Mutating a minibinder against a DNA alkylation repair enzyme family protein

The target is a DNA alkylation repair enzyme family protein from Bacillota.

Target sequence: MAEALKAMYNKEFLCRFGEKVHAVYSTFDTESFVSATIDEAWAGLELKARMHRITETLRTHLPIRYEEALDVLFAIDETCIGFPYLFFPDFVAMYGQEEEHWELSMKALERFTQRSSAEFAIRLFLLRDPGRVIEQMMLWSKHQSEHVRRLASEGCRPVCLGE

Starting binder sequence: QLSVEEVVREALKKIGLDVDEFSSPNASRRVLEIRVMGYRIFFIRISSPEYLLDIWVVVDEDDEIKVEDFILIPKSKLR

Modelled complex:
């Protein structure tokens, strides 16, 4: 049973996703991306590991500048909806932690969590700069989107943090 | 079919955490449940006095529970 869920990450899925990327970023090499993702170790990867592998290979096939890579993802994210696309917020958590990236990364998490959950991604930022994340989460707790408000839950309340 | 409460309790046991510490009234929680291909996928967020805990759980049609990941953060690191 668990095998069936991780199998949704297959060659057909990766090719369809790569075609979306290529349509907005013509340098993107879909065949190379798929080959790098489905390598010798792929069969042994469990669900989360497959998702994270997509994050890694996507990074190496997108523009080297983080801001430009996110521009590509923003151009396609409206059609990348649901659980399979958790590698979008994962991308932000992995590559967007530098100070110069803060505002863009928060905007990206706010945007991506409306299509797939960014709950794990925001925790990684919380560890790095708890005060700043708590302030951001307080803003998100009043957001019109229930998905964004959920992203802010439990982490935005000073009383819950024992201060 | 397992209840949300049963899923949370089993997930806590599987990761070796004290069920009572991470359950009402000692802790509060938010649970997102989604359904994909006959699976029930849970993103569980728990706040206890000492910790923030996020758990990603997959439950199949036979009610077999697998914890895909969790993140445990001591609140002492967040002041």
């Amino acid at each position: 049973m668990a095998e069936a869920l991780k199998a949704m990450y297959n060659k057909e899925f990766l090719c369809r996703f790569g075609e979306k990327v290529h349509a907005v970023y013509s340098t993107f090499d879909t065949e190379s991306f798929v080959s790098a993702t489905i390598d010798e170790a792929w069969a042994g990867l469990e669900l989360k590991a497959r998702m994270h592998r997509i994050t890694e290979t996507l990074r190496t096939h997108l523009p080297i500048r983080y801001e430009e890579a996110l521009d590509v993802l923003f151009a396609i994210d409206e059609t990348c909806i649901g659980f399979p696309y958790l590698f979008f917020p994962d991308f932000v958590a992995m590559y967007g932690q530098e100070e110069e990236h803060w505002e863009l990364s928060m905007k990206a998490l706010e945007r991506f969590t409306q299509r797939s959950s960014a709950e794990f991604a925001i925790r990684l930022f919380l560890l790095r700069d708890p005060g700043r994340v708590i302030e951001q989460m307080m803003l998100w707790s009043k957001h019109q989107s229930e998905h964004v408000r959920r992203l802010a839950s439990e982490g935005c309340r000073p009383v819950c943090l024992g201060e | 079919q397992l209840s949300v409460e049963e899923v949370v309790r089993e997930a806590l046991k599987k990761i070796g955490l004290d069920v009572d510490e991470f359950s009402s009234p000692n802790a509060s929680r938010r649970v997102l449940e989604i359904r994909v291909m006959g699976y029930r996928i849970f993103f569980i967020r728990i706040s206890s006095p000492e910790y923030l805990l996020d758990i990603w759980v997959v439950v199949d049609e036979d009610d077999e529970i697998k914890v895909e990941d969790f993140i445990l953060i001591p609140k002492s690191k967040l002041r």

Every structure and outcome here is a computed view of the interface, not a laboratory measurement.

1. The first variant combines R30L and L52Y. Binder Arg30, on strand 1, rests against target Ser153, and binder Leu52, on strand 3, against target Arg123. Applied to the starting design, the pair is predicted to be highly detrimental to binding. The binder can no longer be placed reliably, and either mutation could be responsible.

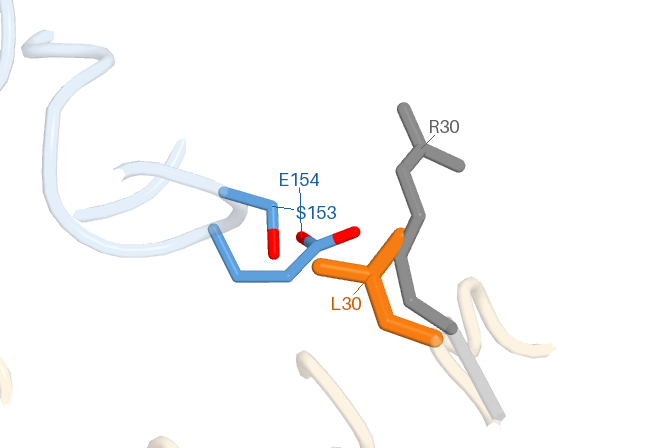
R30L overlaid on the earlier pose, with the old side chain gray, the new one orange, and target Ser153 and Glu154 blue. These views use one predicted model apiece and draw its polar contacts as dashes; some don't hold up in repeat predictions, and the text doesn't count them.

2. L52I changes only the leucine lying against target Arg123. Compared with the starting design, it is predicted to bind worse. No dependable pose emerges, but moving the branch closer to the backbone may spoil the fit even though size and hydrophobicity are conserved.

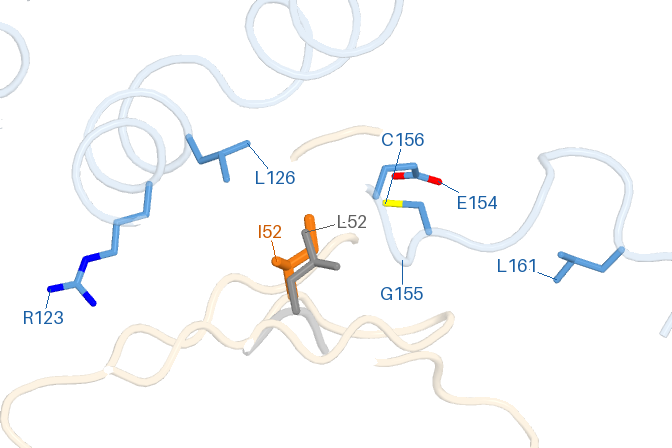
L52I among target residues including Arg123, Leu126 and Gly155.

3. L52I now comes with I73W, on strand 4. Both original side chains touch target Arg123, and binder Ile73 also meets target Leu127. Built from the starting design, this variant is modelled as a much weaker binder. Its placement is uncertain, but the loss exceeds that of L52I alone, suggesting that the bulky indole adds a cost.

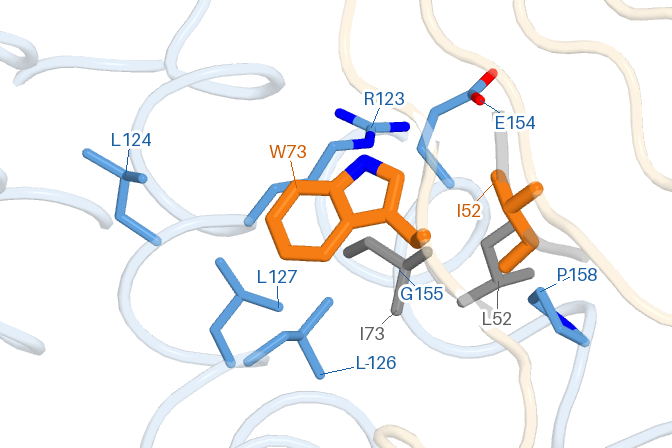
I73W and L52I, with target residues including Arg123, Leu124, Leu126 and Leu127.

4. E61Q neutralizes a binder loop glutamate that only grazes target Met1. With this mutation, the binder is expected to hold the target about as before. Gln61 makes no persistent contact, so this peripheral charge probably matters little. The starting design remains the best so far.

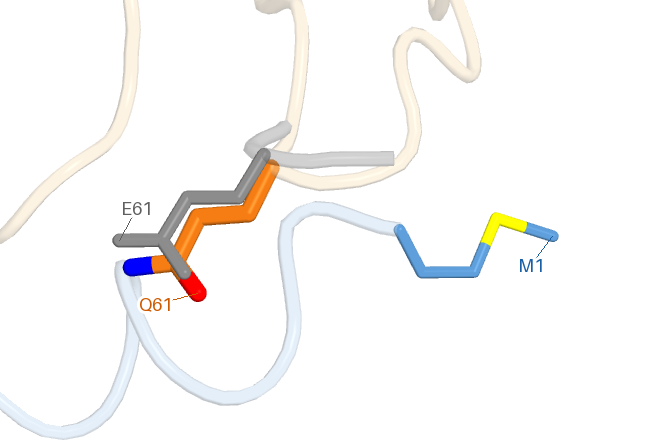
E61Q beside target Met1.

5. K75V and L78F alter the binder's C-terminal loop, where Lys75 has no lasting target contact and Leu78 lies against target Leu126 and Pro130. Their predicted effect is to reduce binding. Phe78 keeps target Pro130 but exchanges Leu126 for Ile134. Elsewhere, despite some new contacts, binder Phe43 loses target Phe83 and binder Arg45 loses target Glu119. The larger ring may shift the sheet, although neither mutation is tested alone.

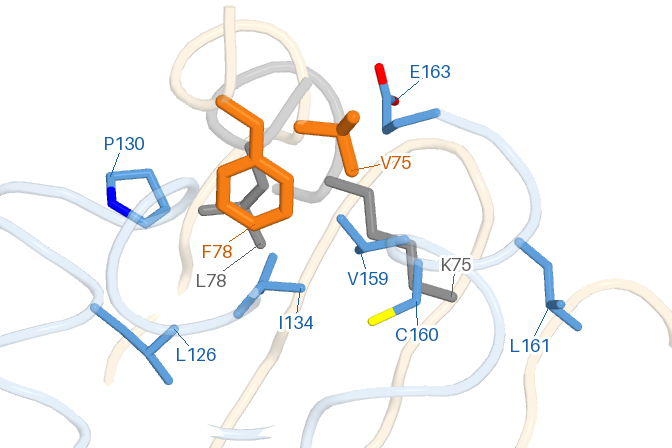
L78F and K75V, with target residues including Leu126, Pro130 and Ile134.

6. Next come W56Y and F70V. Binder Trp56, on strand 3, sits among target Leu47, Lys48, Met51, Phe83 and Phe120, while binder Phe70, on strand 4, just brushes target Phe120. The pair is predicted to be very damaging to binding, and no reliable pose remains. Tyrosine may underfill the largely hydrophobic space that the indole occupies, though F70V could also contribute.

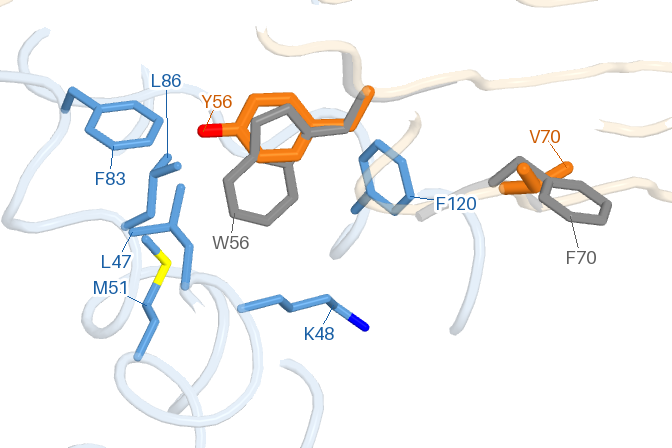
W56Y and F70V overlaid on the earlier pose, with target residues including Leu47, Phe83 and Phe120.

7. I34E and I71M replace binder Ile34, on strand 1 against target Phe83, and binder Ile71, on strand 4 against target Phe120 and Arg123. Relative to the starting design, predicted binding is better, and both mutations are carried forward. Glu34 still touches target Phe83 and now hydrogen-bonds to its backbone, while Met71 keeps the old contacts and reaches target Leu124. Binder Met37 also picks up target Glu3, although binder Trp56 loses target Met51. The new hydrogen bond, methionine's flexible reach, or both may account for the gain.

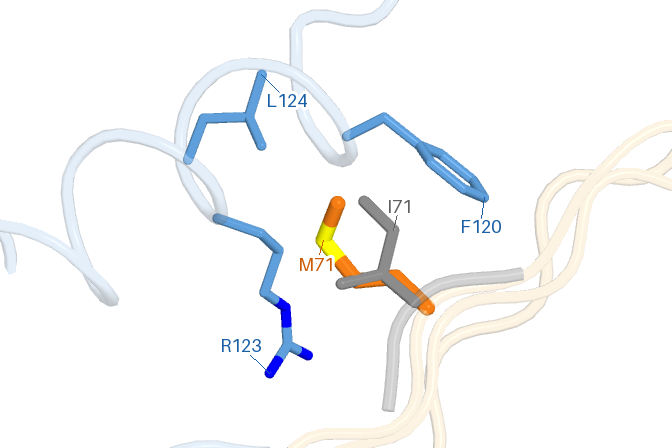
I71M with target Phe120, Arg123 and Leu124.

8. I41M changes a strand 2 isoleucine that contacts target Leu5 and Phe83. Built from the best design so far, the variant is predicted to be the weaker binder. Met41 keeps the same partners and binder Phe43 gains target Ser117, but binder Met37 loses target Glu3, and binder Tyr39 its hydrogen bond to the target's Leu5 backbone. The more compact isoleucine may seat the target's N-terminal segment better.

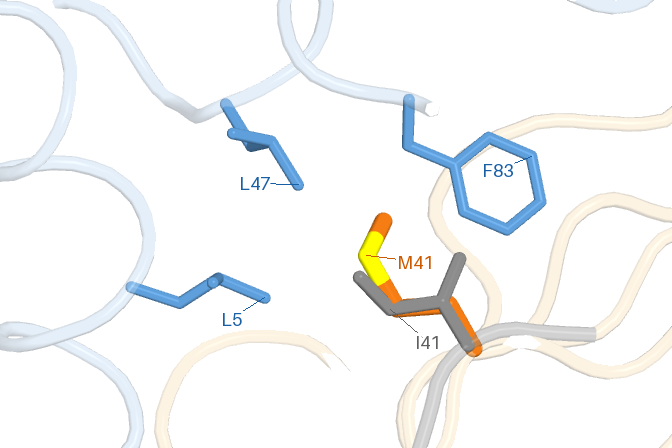
I41M with target Leu5, Leu47 and Phe83.

9. D69N removes the charge from binder Asp69, on strand 4, which forms a salt bridge with target Lys48 and leans on target Phe120. With this mutation, the design is expected to bind far more loosely. There is no trustworthy pose to inspect, but asparagine is nearly the same size, so the lost charge pairing is the likely cause.

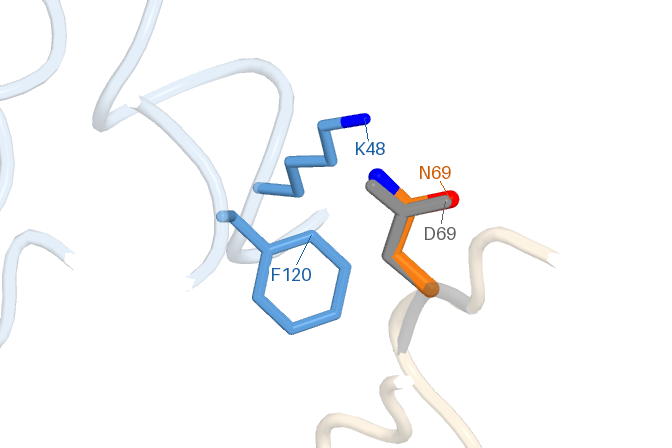
D69N overlaid on the earlier pose, with target Lys48 and Phe120.

10. S47Y enlarges a strand 2 serine that scarcely reaches target Glu154. What this does, in the prediction, is reduce binding. Tyr47 lies along target Glu154, Gly155 and Cys156 and hydrogen-bonds to the Gly155 backbone. However, binder Met37 loses target Glu3 and the contacts of binder Arg45 rearrange. Accommodating the ring may cost more than it returns, though the contacts alone do not explain the decline.

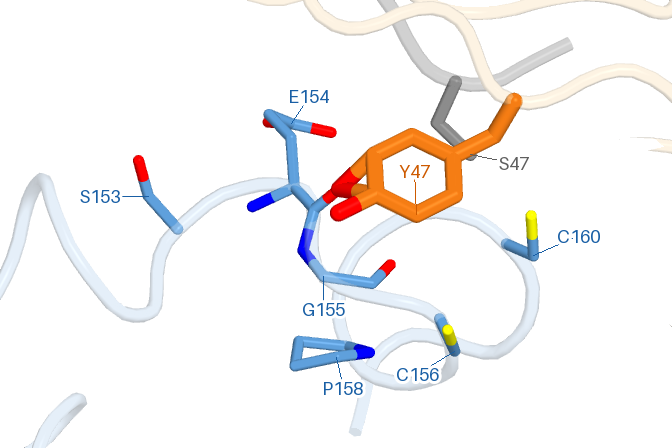
S47Y with target residues including Glu154, Gly155 and Cys156.

11. D69Y puts an aromatic ring in place of the aspartate that pairs with target Lys48 and touches target Phe120. It is predicted to be severely detrimental to binding, and the pose becomes uncertain. A large neutral replacement fares as poorly as a small one, which again points to the salt bridge.

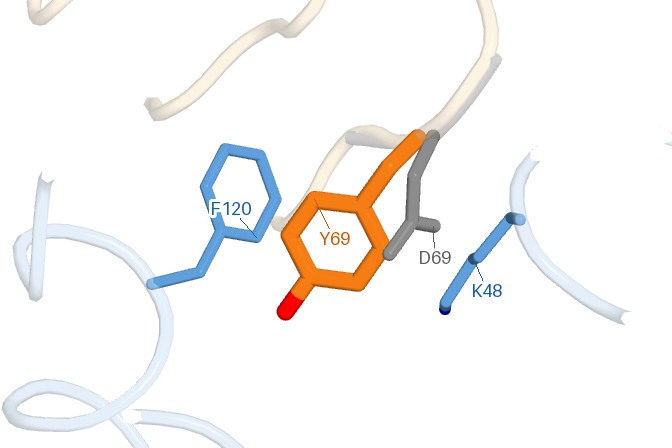
D69Y overlaid on the earlier pose, with target Lys48 and Phe120.

12. R30H and I41M change the arginine beside target Ser153 and the isoleucine against target Leu5 and Phe83. Against the best design so far, computed binding is worse. His30 only skims target Arg150, and Met41 retains its partners. Binder Met37 again loses target Glu3, and binder Arg45 loses its hydrogen bond to the target's Arg150 backbone. Since I41M is unfavorable alone, the histidine's share is unclear.

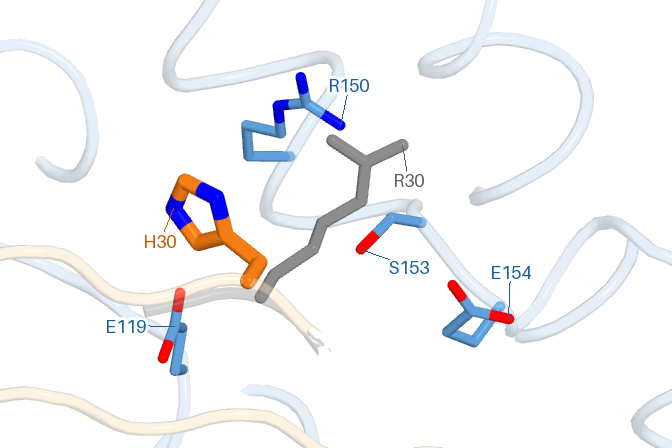
R30H with target Glu119, Arg150, Ser153 and Glu154.

13. R30L by itself replaces the arginine next to target Ser153. Made from the best design so far, this variant is modelled as by far the weaker binder, with no well-defined placement. This polar patch seems to prefer a long, charged side chain to a hydrophobic one. R30L could therefore explain the first variant's result without any contribution from L52Y.

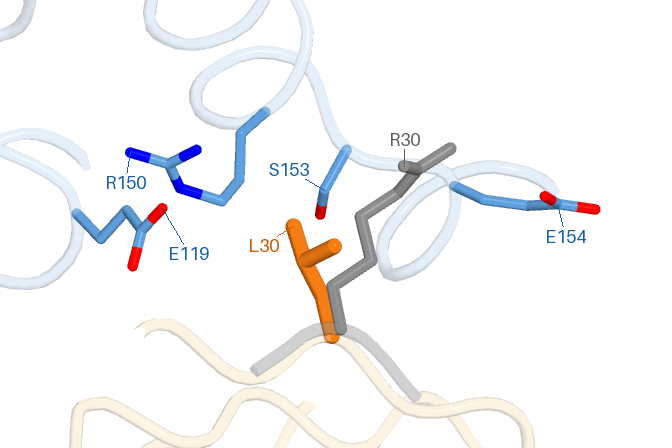
R30L overlaid on the earlier pose, with target Glu119, Arg150, Ser153 and Glu154.

14. L52I is paired with R79I. Binder Leu52 contacts target Arg123, whereas the binder's terminal Arg79 has no stable target partner. With both mutations, the design is predicted to bind more loosely. Ile52 leaves target Arg123 and merely grazes Leu126, binder Ile79 stays unengaged, and binder Tyr39 trades its hydrogen bonds to the target backbone at Glu3 and Leu5 for one at Met1. As with L52I alone, leucine's shape appears to fit better.

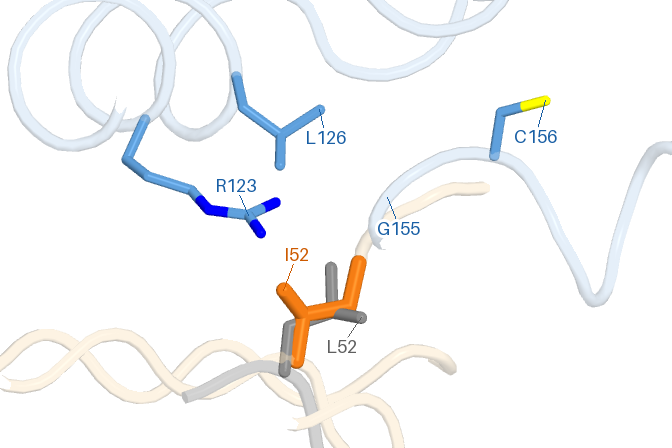
L52I with target Arg123, Leu126, Gly155 and Cys156.

15. I55L alters a strand 3 residue in only glancing contact with target Phe120. Applied to the best design so far, it is predicted to benefit binding, and it is carried forward. Leu55 is just as marginal to the interface, but binder Arg30 gains target Arg150, and binder Phe43 exchanges target Phe120 for Ser117. The residue's own contacts do not explain the gain, which may reflect a subtle adjustment of the sheet.

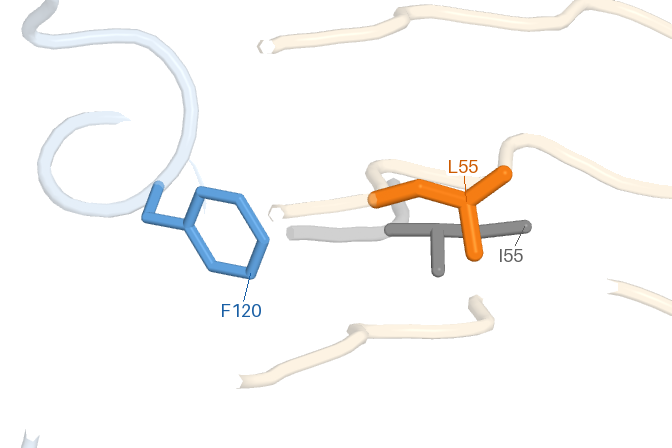
I55L beside target Phe120.

16. V4I and R30H come together. Binder Val4, in helix 1, makes no consistent target contact, while binder Arg30 now lies against target Arg150 and Ser153 and forms a salt bridge with target Glu154. Compared with the best design so far, predicted binding is worse. His30 keeps only target Arg150, and binder Ser47 also loses target Glu154. A shorter, mostly neutral histidine probably cannot replace the salt bridge, although an effect of V4I is not excluded.

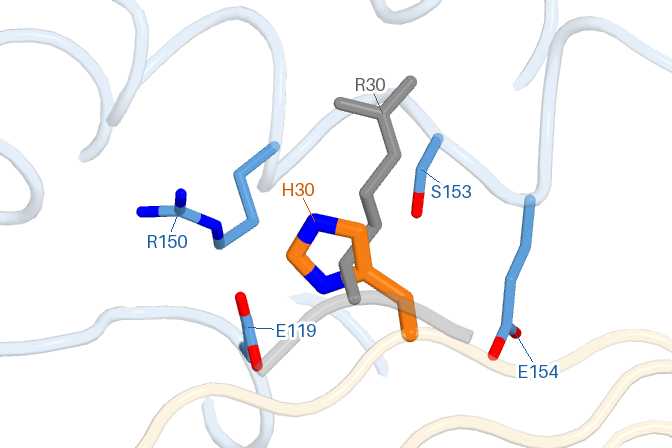
R30H with target Glu119, Arg150, Ser153 and Glu154.

17. Y39F is combined with D69N. Binder Tyr39, on strand 2, rests on target Leu5 and hydrogen-bonds to the target backbone at Glu3 and Leu5, while binder Asp69 pairs with target Lys48 beside Phe120. The variant is expected to be a much weaker binder than the best design so far, and it has no reliable pose. D69N alone is already very damaging, so the value of the tyrosine hydroxyl remains unknown.

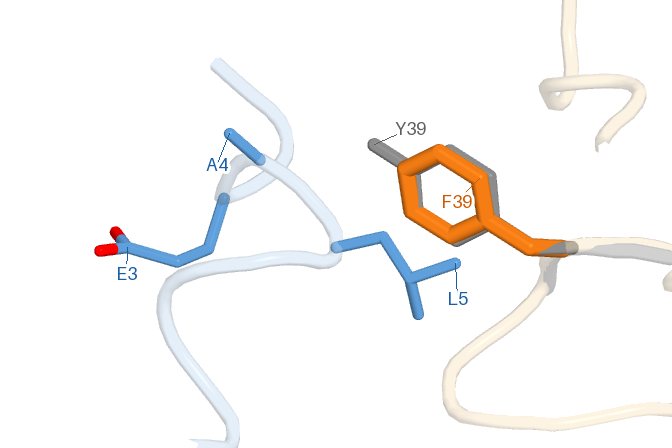
Y39F overlaid on the earlier pose, with target Glu3, Ala4 and Leu5.

The best design overall carries I34E, I55L and I71M. Its interface is modelled with confidence, and it is predicted to bind far better than the starting design.

Final binder sequence: QLSVEEVVREALKKIGLDVDEFSSPNASRRVLEERVMGYRIFFIRISSPEYLLDLWVVVDEDDEIKVEDFMLIPKSKLR

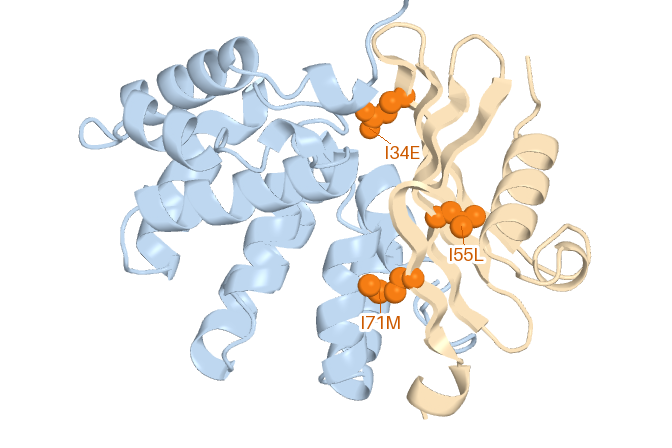
The final complex, with the target pale blue, the binder pale orange, and the side chains changed by I34E, I55L and I71M as orange spheres.

For this target, the predictions favor a sheet that lays hydrophobic side chains over target Leu5, Leu47, Phe83, Leu86 and Phe120. The binder supplies aromatic Trp56 and Phe43, along with branched Val36, Ile41 and Val58. Its Leu52, Ile73 and Leu78 extend the coverage across target Arg123, Leu126, Leu127 and Pro130. Binder Glu34 and Met71 are favored as a pair, and Leu55 seems to help indirectly.

Around this surface, the predictions favor complementary charges. The clearest cases are binder Asp69 facing target Lys48 and binder Arg30 facing target Glu154. The final model also pairs binder Asp54 with target Arg123 and binder Lys66 with target Glu46, while binder Tyr39 and Arg45 hydrogen-bond to the target backbone, though none of these is tested alone.

The predictions argue against neutralizing binder position 69, putting leucine at 30, or using methionine at 41 or isoleucine at 52. Added aromatic bulk is disfavored at 47 and probably at 73, and possibly at 78. Shrinking Trp56 is also suspect, though it is tried only alongside another mutation.